The target was the conjugal transfer protein TraD from Fusobacterium, possibly a single domain of it.

Target sequence: MNFLTKKRTAHLIQKGALLEIAGIDNIDTEILLGYLLWFKDVPEEKLEKLKVRGREEFKRRNRNFIK

Starting nanobody, numbered sequentially along the chain: QVKLEESGGGLVQAGRSLRLSCAASEHTDSFAQMGWFRQAPGKERESVAVINVFGDITSYADSVKGRFTISRDNAKKTLYLQMNSLKPEDTAVYYCAAELLPRLGSVSWGQGTQVTVSS

Structure prediction before any mutation:
């Protein structure tokens, strides 16, 4: 596996971790894809709110790492 | 099983710096959050610094803020701790820990590296 393939694979695995963090990694595959496709319809002005929500969850997980 | 190995510890004078590394040597799995922990003799282990899966959100113990910097290189599966302005109270065994994917709450630990800061 060359360097570019390893980098792409690691990136995809880390993005996949978001499904586990959000608790939706085991939902029906068609429902999951449909949910992700709704993102294409999210207005630009709402992206900052999504970013804030994501950052707060990452901070919460940091605080709770190995309690 | 993921194997973590810390390096970079040692004896150093107060005010000096050390850089700790923690490498995954045997595994291709990805990690979610990773962190550095320390335990001084007779004290409970404490969280020093934690970094999220992408390396962009960091958290620090109050006692090390402004002096220590956690970072990660996900391509190398390596975690770092830059420790500046070291104080005698930073003396401890430093451990790295990484949360394994896909299992939330499944954590792998290193064996620890001694950091000793003399006056």
């Amino acid at each position: 596996m060359n360097f570019l393939t390893k980098k792409r694979t690691a990136h995809l695995i880390q993005k996949g971790a978001l499904l586990e963090i959000a608790g939706i990694d085991n939902i029906d595959t068609e429902i999951l894809l449909g949910y992700l496709l709704w993102f294409k319809d999210v207005p630009e002005e709402k992206l900052e709110k999504l970013k804030v929500r994501g950052r707060e969850e990452f901070k919460r997980r940091n605080r709770n790492f190995i309690k | 099983q993921v194997k973590l190995e810390e390096s970079g510890g040692g004896l150093v004078q107060a005010g000096r710096s050390l850089r700790l590394s923690c490498a995954a040597s045997e595994h291709t799995d990805s990690f979610a959050q990773m962190g550095w922990f320390r335990q001084a003799p007779g004290k409970e282990r404490e969280s020093v610094a934690v970094i999220n899966v992408f390396g962009d959100i960091t958290s620090y113990a109050d006692s090390v803020k402004g002096r220590f910097t956690i970072s990660r290189d996900n391509a190398k599966k390596t975690l770092y701790l830059q420790m500046n302005s070291l104080k005698p109270e930073d003396t401890a065994v430093y451990y790295c820990a990484a949360e394994l994917l896909p299992r939330l709450g499944s954590v792998s630990w290193g064996q620890g590296t001694q950091v000793t800061v003399s006056s």

All structures and binding effects described here were inferred by computation, and none was observed experimentally.

The first mutant swapped V to Y at position 53, F to K at position 54 and A to F at position 97, and came out far behind the starting design in the prediction. Originally, V53 in CDR2 had touched target Q14, F54 had lain against target Q14, K15, L18 and F58, and A97 in CDR3 had met target F65. The mutant could not be placed reliably. Putting a charge into a largely hydrophobic patch was one plausible cause.

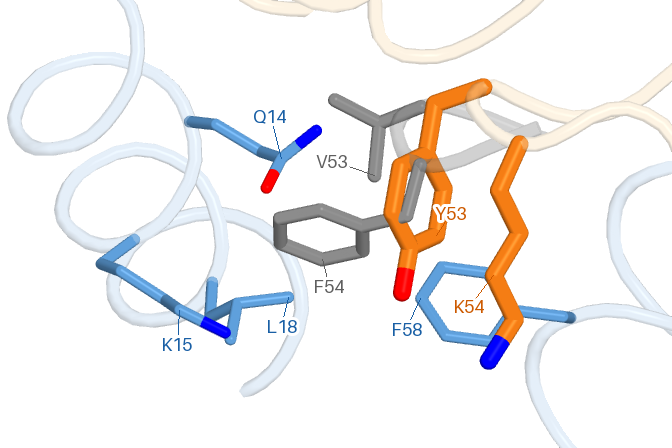
F to K at position 54 and V to Y at position 53 near target Q14, K15, L18 and F58, with old side chains gray, new ones orange and target residues blue. These views use one predicted model apiece and draw its polar contacts as dashes; the text follows the consensus of the predictions, so the two can differ.

Swapping G to R at position 35 and E to L at position 99 left the next mutant far behind in the prediction, with no dependable pose. G35 in CDR1 had grazed target F65, while E99 in CDR3 had touched it and formed a salt bridge with target R61. Leucine could not keep that bridge, and arginine may have needed more room than glycine's site offered.

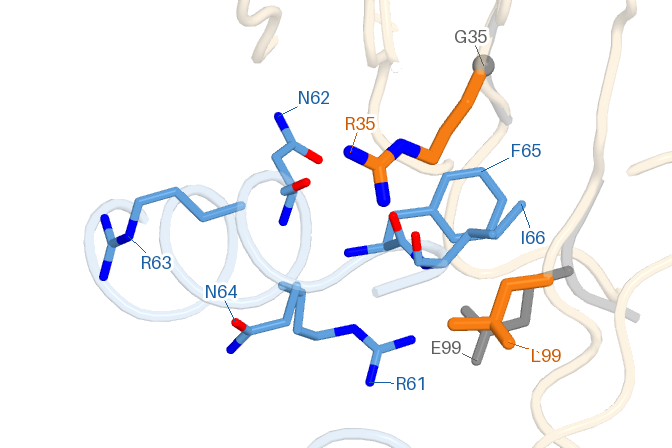
G to R at position 35 and E to L at position 99, overlaid on the earlier pose near target R61 and F65.

With F to I at position 54, T to I at position 58 and P to L at position 102, the prediction put the mutant behind. The binder's I54 only brushed target Q14, giving up the ring's contacts with target K15, L18 and F58. Binder position 58 stayed marginal, and L102 in CDR3 gained target I13. The shorter, branched side chain at 54 probably covered too little surface.

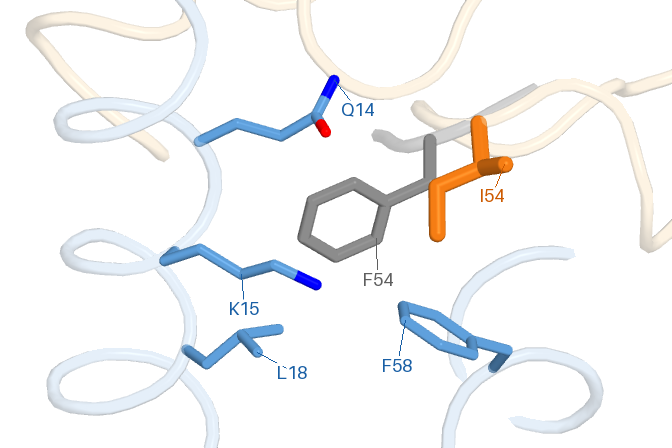
F to I at position 54 beside target Q14, K15, L18 and F58.

A mutant carrying S to G at position 30 and G to I at position 35 came out far behind in the prediction. S30 in CDR1 had only skimmed target A10, I13 and Q14, so little direct contact was at stake, yet the binding pose became uncertain. Both replacements of G35 had now accompanied this result, hinting at a cramped site, although neither was tested alone.

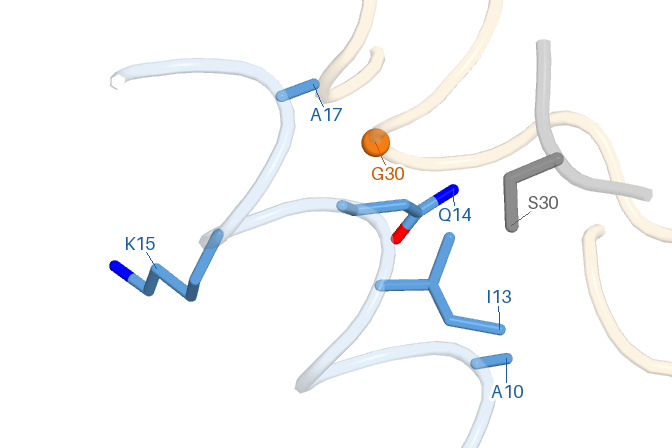
S to G at position 30, overlaid on the earlier pose near target A10, I13 and Q14.

Next came V to W at position 50 and E to W at position 99. The prediction placed this mutant far behind and found no convincing pose. V50 in CDR2 had rested against target N62 and F65, and the binder's E99 had also bordered that ring. Two tryptophans may have crowded the space it occupied.

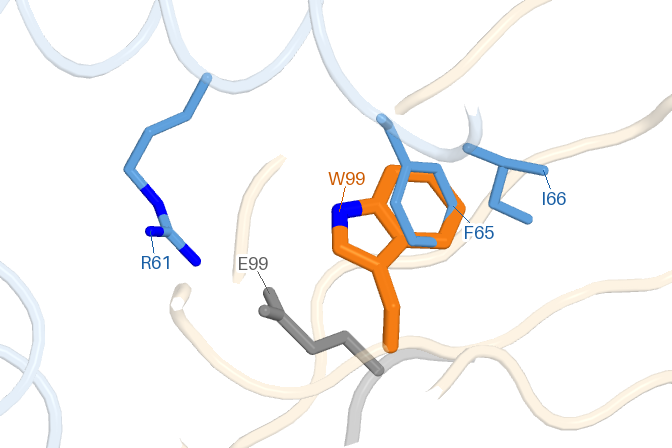
E to W at position 99, overlaid on the earlier pose near target R61, F65 and I66.

The pair Q to R at position 33 and P to Y at position 102 came out ahead in the prediction. Glutamine in CDR1 had hydrogen-bonded to the backbone of target N62. Arginine bonded to the backbone of target R61 instead and kept contact with R61 and F65, despite the nearby like charge. Its long stem and hydrogen-bonding tip may have suited this spot.

The binder's Y102 made no lasting contact, while its V107 gained target F65 and its L101 lost target A17. Neither swap could take sole credit, and both were carried into the working design.

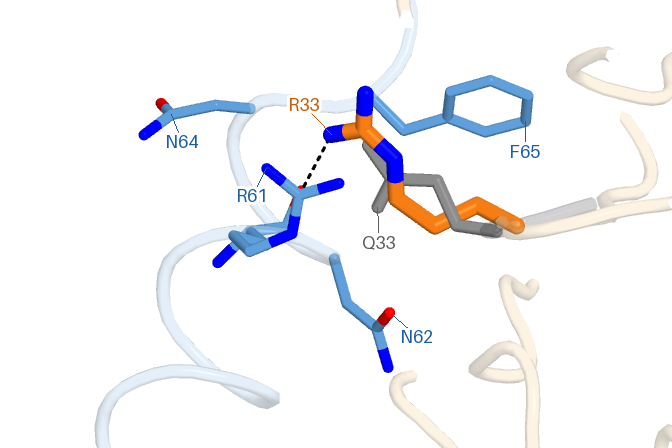
Q to R at position 33 beside target R61, N62, N64 and F65.

Three swaps followed: S to F at position 30, G to S at position 55 and T to A at position 58. Together they came out ahead of the working design in the prediction. Where serine had made no stable contact, the binder's F30 lay against target K6, T9 and A10, a helical surface whose methyl groups and lysine stem could accommodate a ring. The binder's S55 newly reached target F58, while its A58 remained peripheral.

More of CDR1 engaged too: E26 formed a salt bridge with target K6, H27 met target F3, and D29 made a backbone hydrogen bond to target Q14. This wider footprint plausibly outweighed the contacts lost by binder V53 and I57. All three swaps joined the working design.

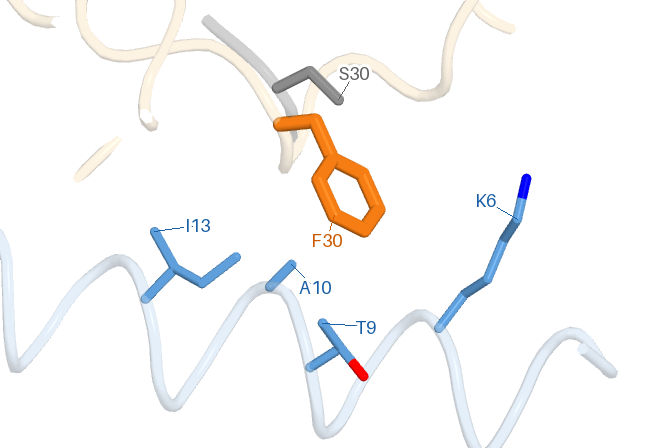
S to F at position 30 beside target K6, T9, A10 and I13.

Combining V to A at position 53, S to D at position 59 and L to F at position 101 put the mutant far behind in the prediction. Binder position 53 remained marginal, D59 in CDR2 kept serine's hydrogen bond to target N62, and F101 in CDR3 added target A17 to I13 and Q14. Some neighboring contacts were traded, but the contacts gave no clear reason for so large a drop.

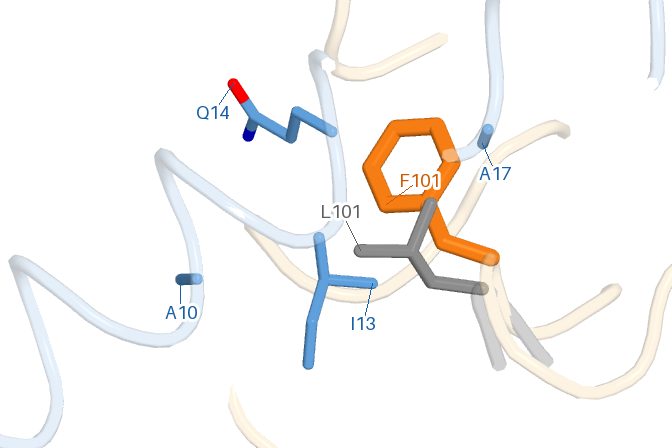
L to F at position 101 beside target A10, I13, Q14 and A17.

The prediction put V to F at position 50 with S to H at position 59 far behind. The binder's F50 still touched target N62 and F65, and its H59 still hydrogen-bonded to N62, though with less packing. Binder D29 lost its bond to target Q14, and binder N52 left target F58. The larger side chains may have shifted how the nanobody sat.

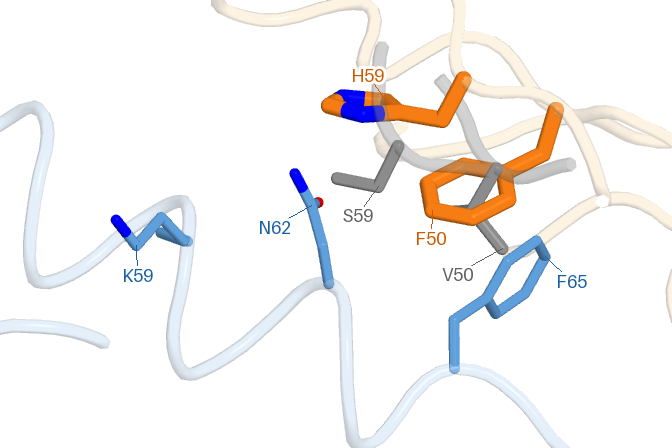
V to F at position 50 and S to H at position 59 beside target K59, N62 and F65.

Three tyrosines entered CDR1 through F to Y at position 30, R to Y at position 33 and M to Y at position 34. The mutant fell far behind in the prediction. Y30 touched target A10 and I13 but left K6 and T9, Y33 lacked arginine's bond to the target R61 backbone, and Y34 stayed marginal. Binder E26 and H27 also lost their partners, suggesting that the loop had been displaced.

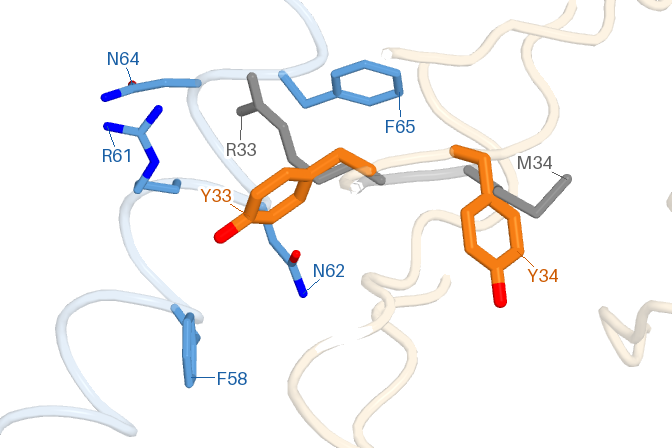
R to Y at position 33 and M to Y at position 34 near target R61, N62 and F65.

Swapping F to Y at position 54 and S to P at position 59 gave a mutant far behind in the prediction. The binder's Y54 lost target A17 but kept Q14, L18, I21 and F58, and added a hydrogen bond to the Q14 backbone. Proline gave up serine's bond to target N62, and binder N52 and I57 both left target F58. Proline's rigid backbone may have disturbed CDR2.

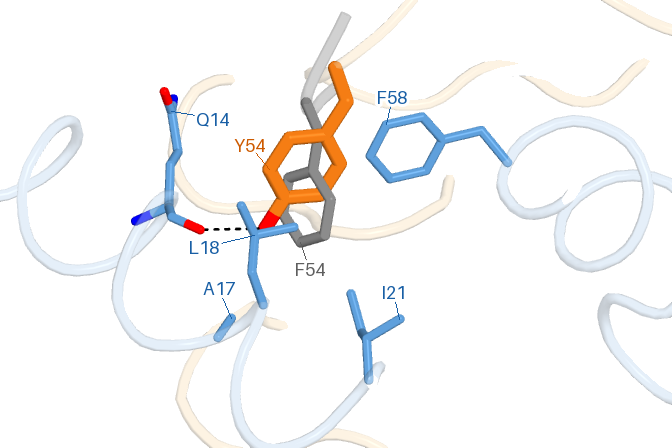
F to Y at position 54 beside target Q14, A17, L18, I21 and F58.

With R to V at position 33, S to Y at position 59 and L to F at position 104, the mutant came out far behind in the prediction. The swaps replaced the binder's hydrogen-bonding partners for target R61 and N62, and a CDR3 leucine that had rested on target E20 and I21. No trustworthy pose emerged, so the cause could not be located.

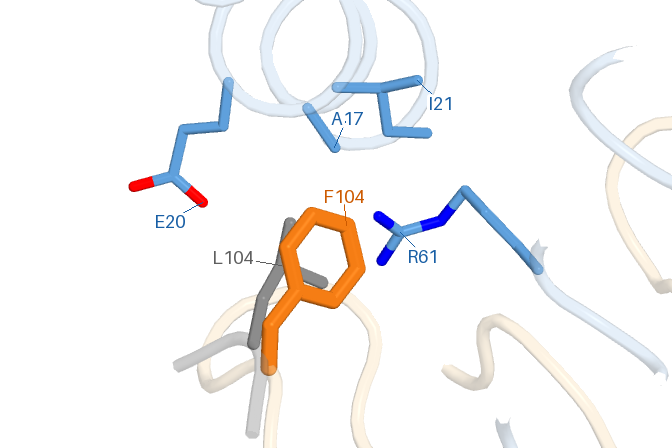
L to F at position 104, overlaid on the earlier pose near target E20 and I21.

Another mutant took R to I at position 33, F to I at position 54 and L to P at position 104, and came out behind in the prediction. The binder's I33 kept only target F65, its I54 lost target A17, L18 and I21, and its P104 merely grazed target E20. Each new side chain had less reach, which probably left the interface less well filled.

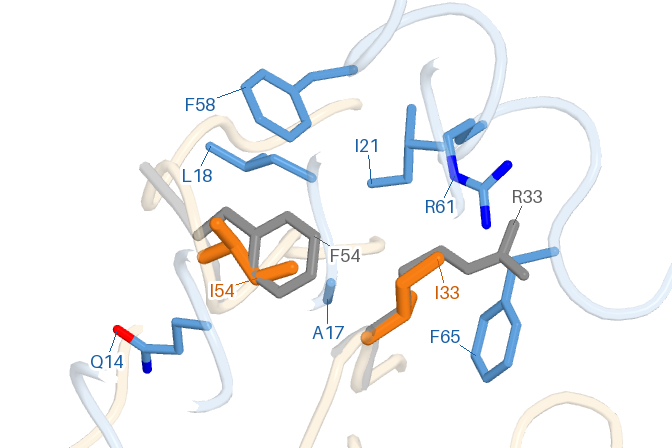
F to I at position 54 and R to I at position 33 near target Q14, L18, F58, R61 and F65.

Far behind was where the prediction placed V to M at position 50, N to T at position 52 and V to F at position 107. The binder's M50 kept valine's partners, and its T52 added a hydrogen bond to target N62. However, F107 in CDR3 lost target I66, as did framework residues F37 and W109, although binder S47 picked it up. Extra bulk may have pushed this target loop out of its hydrophobic seat.

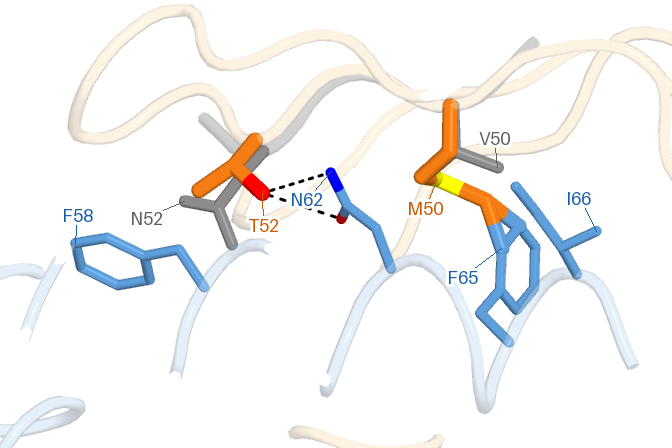
V to M at position 50 and N to T at position 52 beside target F58, N62, F65 and I66.

The swaps V to I at position 50 and A to S at position 98 came out about level in the prediction. The binder's I50 kept target N62 and F65, and its S98 grazed F65 as alanine had, though its D29 lost the bond to target Q14. A slightly larger branched side chain seemed tolerable at 50. The working design stayed as it was.

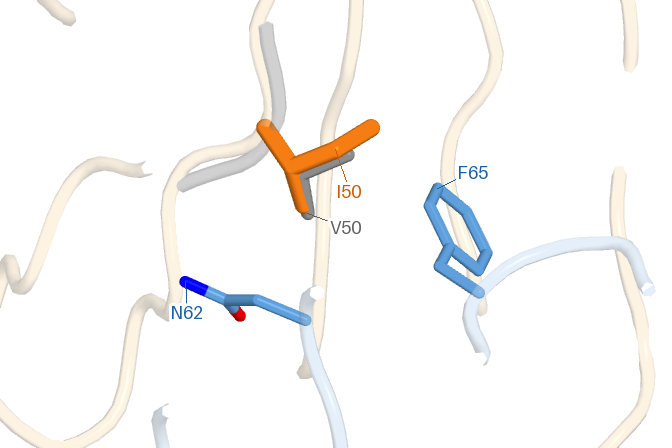
V to I at position 50 beside target N62 and F65.

A mutant with D to T at position 29, S to Q at position 55 and L to N at position 101 landed behind in the prediction. The binder's T29 lacked the backbone bond to target Q14, its N101 kept target I13 but lost Q14, and its Q55 still met target F58. Binder H27 and F30 also lost contacts, suggesting a looser fit along this target helix.

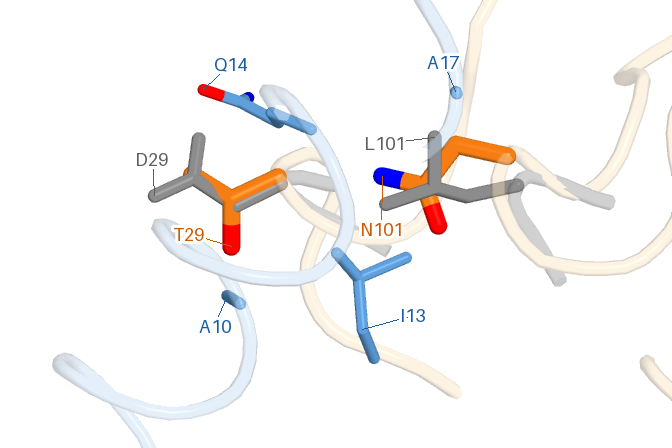
L to N at position 101 and D to T at position 29 beside target A10, I13 and Q14.

Pairing F to I at position 30 with S to A at position 59 sent the mutant far behind in the prediction. The binder's I30 made none of the ring's contacts with target K6, T9 and A10, and its A59, lacking a hydroxyl, lost the hydrogen bond to target N62. Either loss could have mattered.

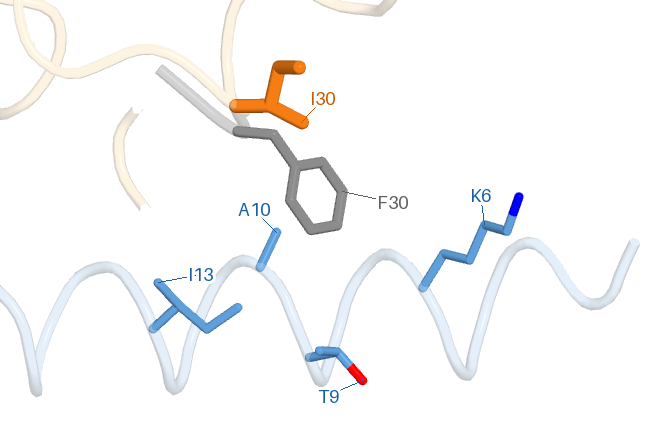
F to I at position 30 beside target K6, T9, A10 and I13.

For S to N at position 59 with L to F at position 101, the mutant was predicted to come out far behind. The binder's N59 kept the bond to target N62 and added one to the target K59 backbone, while its F101 gained target A10. Only the contact between binder F30 and target T9 disappeared, which hardly explained the result. Added contacts alone were a poor guide.

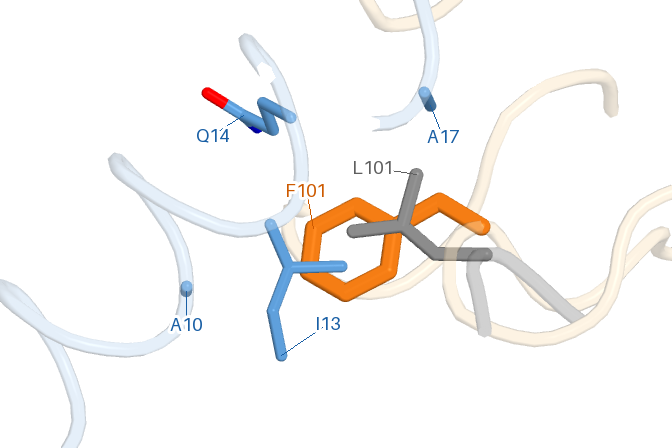
L to F at position 101 beside target A10, I13, Q14 and A17.

Swapping I to L at position 57 and E to N at position 99 left the mutant behind in the prediction. L57 in CDR2 kept target F58 and the backbone bond to N62, but exchanged target R55 for K59. The binder's N99 still touched target F65, while its R33 lost packing against target R61. Removing a negative charge near those two arginines may have contributed.

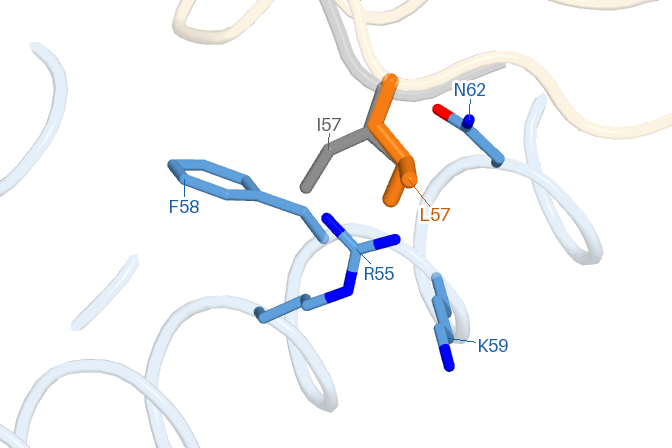
I to L at position 57 beside target R55, F58, K59 and N62.

The best design overall was therefore the seventh mutant, far ahead of the start in the prediction and with a confidently modelled interface. It carried S to F at position 30, Q to R at position 33, G to S at position 55, T to A at position 58 and P to Y at position 102.

Final sequence: QVKLEESGGGLVQAGRSLRLSCAASEHTDFFARMGWFRQAPGKERESVAVINVFSDIASYADSVKGRFTISRDNAKKTLYLQMNSLKPEDTAVYYCAAELLYRLGSVSWGQGTQVTVSS

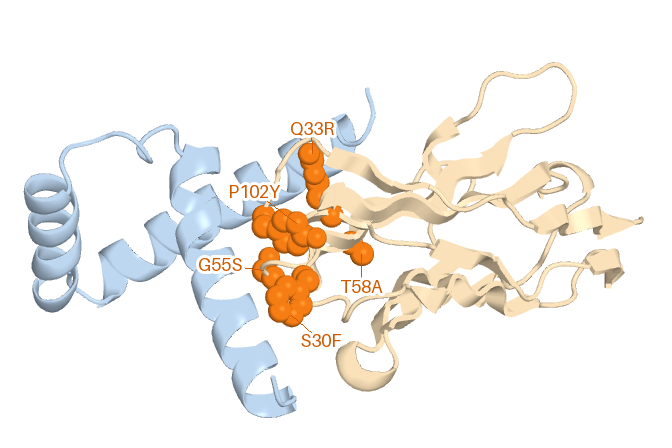
The whole final complex, with the target pale blue, the binder pale orange and side chains that differ from the start as orange spheres.

Because swaps always came in groups, the preferences at single positions remained inferences. Along the target's first helical stretch, the predictions favored phenylalanine at binder position 30 against target K6, T9 and A10, supported by binder E26, H27 and D29. They also favored phenylalanine at binder position 54, spanning target Q14, A17, L18, I21 and F58, and leucines at 101 and 104 against target I13 and I21, respectively.

Around target R61 and N62, they favored a long hydrogen-bond donor, arginine, at binder position 33, with glutamate at 99, isoleucine at 57 and a small hydroxyl side chain at 59. Every mutant that replaced binder S59 fell far behind, even when its hydrogen bond survived. Target F65 and I66 were best accommodated by binder F37 and W109 with compact neighbors: valine or isoleucine at 50, valine at 107 and glycine at 35. The predictions argued against adding bulk around that target loop, shortening the side chains at binder positions 33 and 54, and giving up the phenylalanine at 30.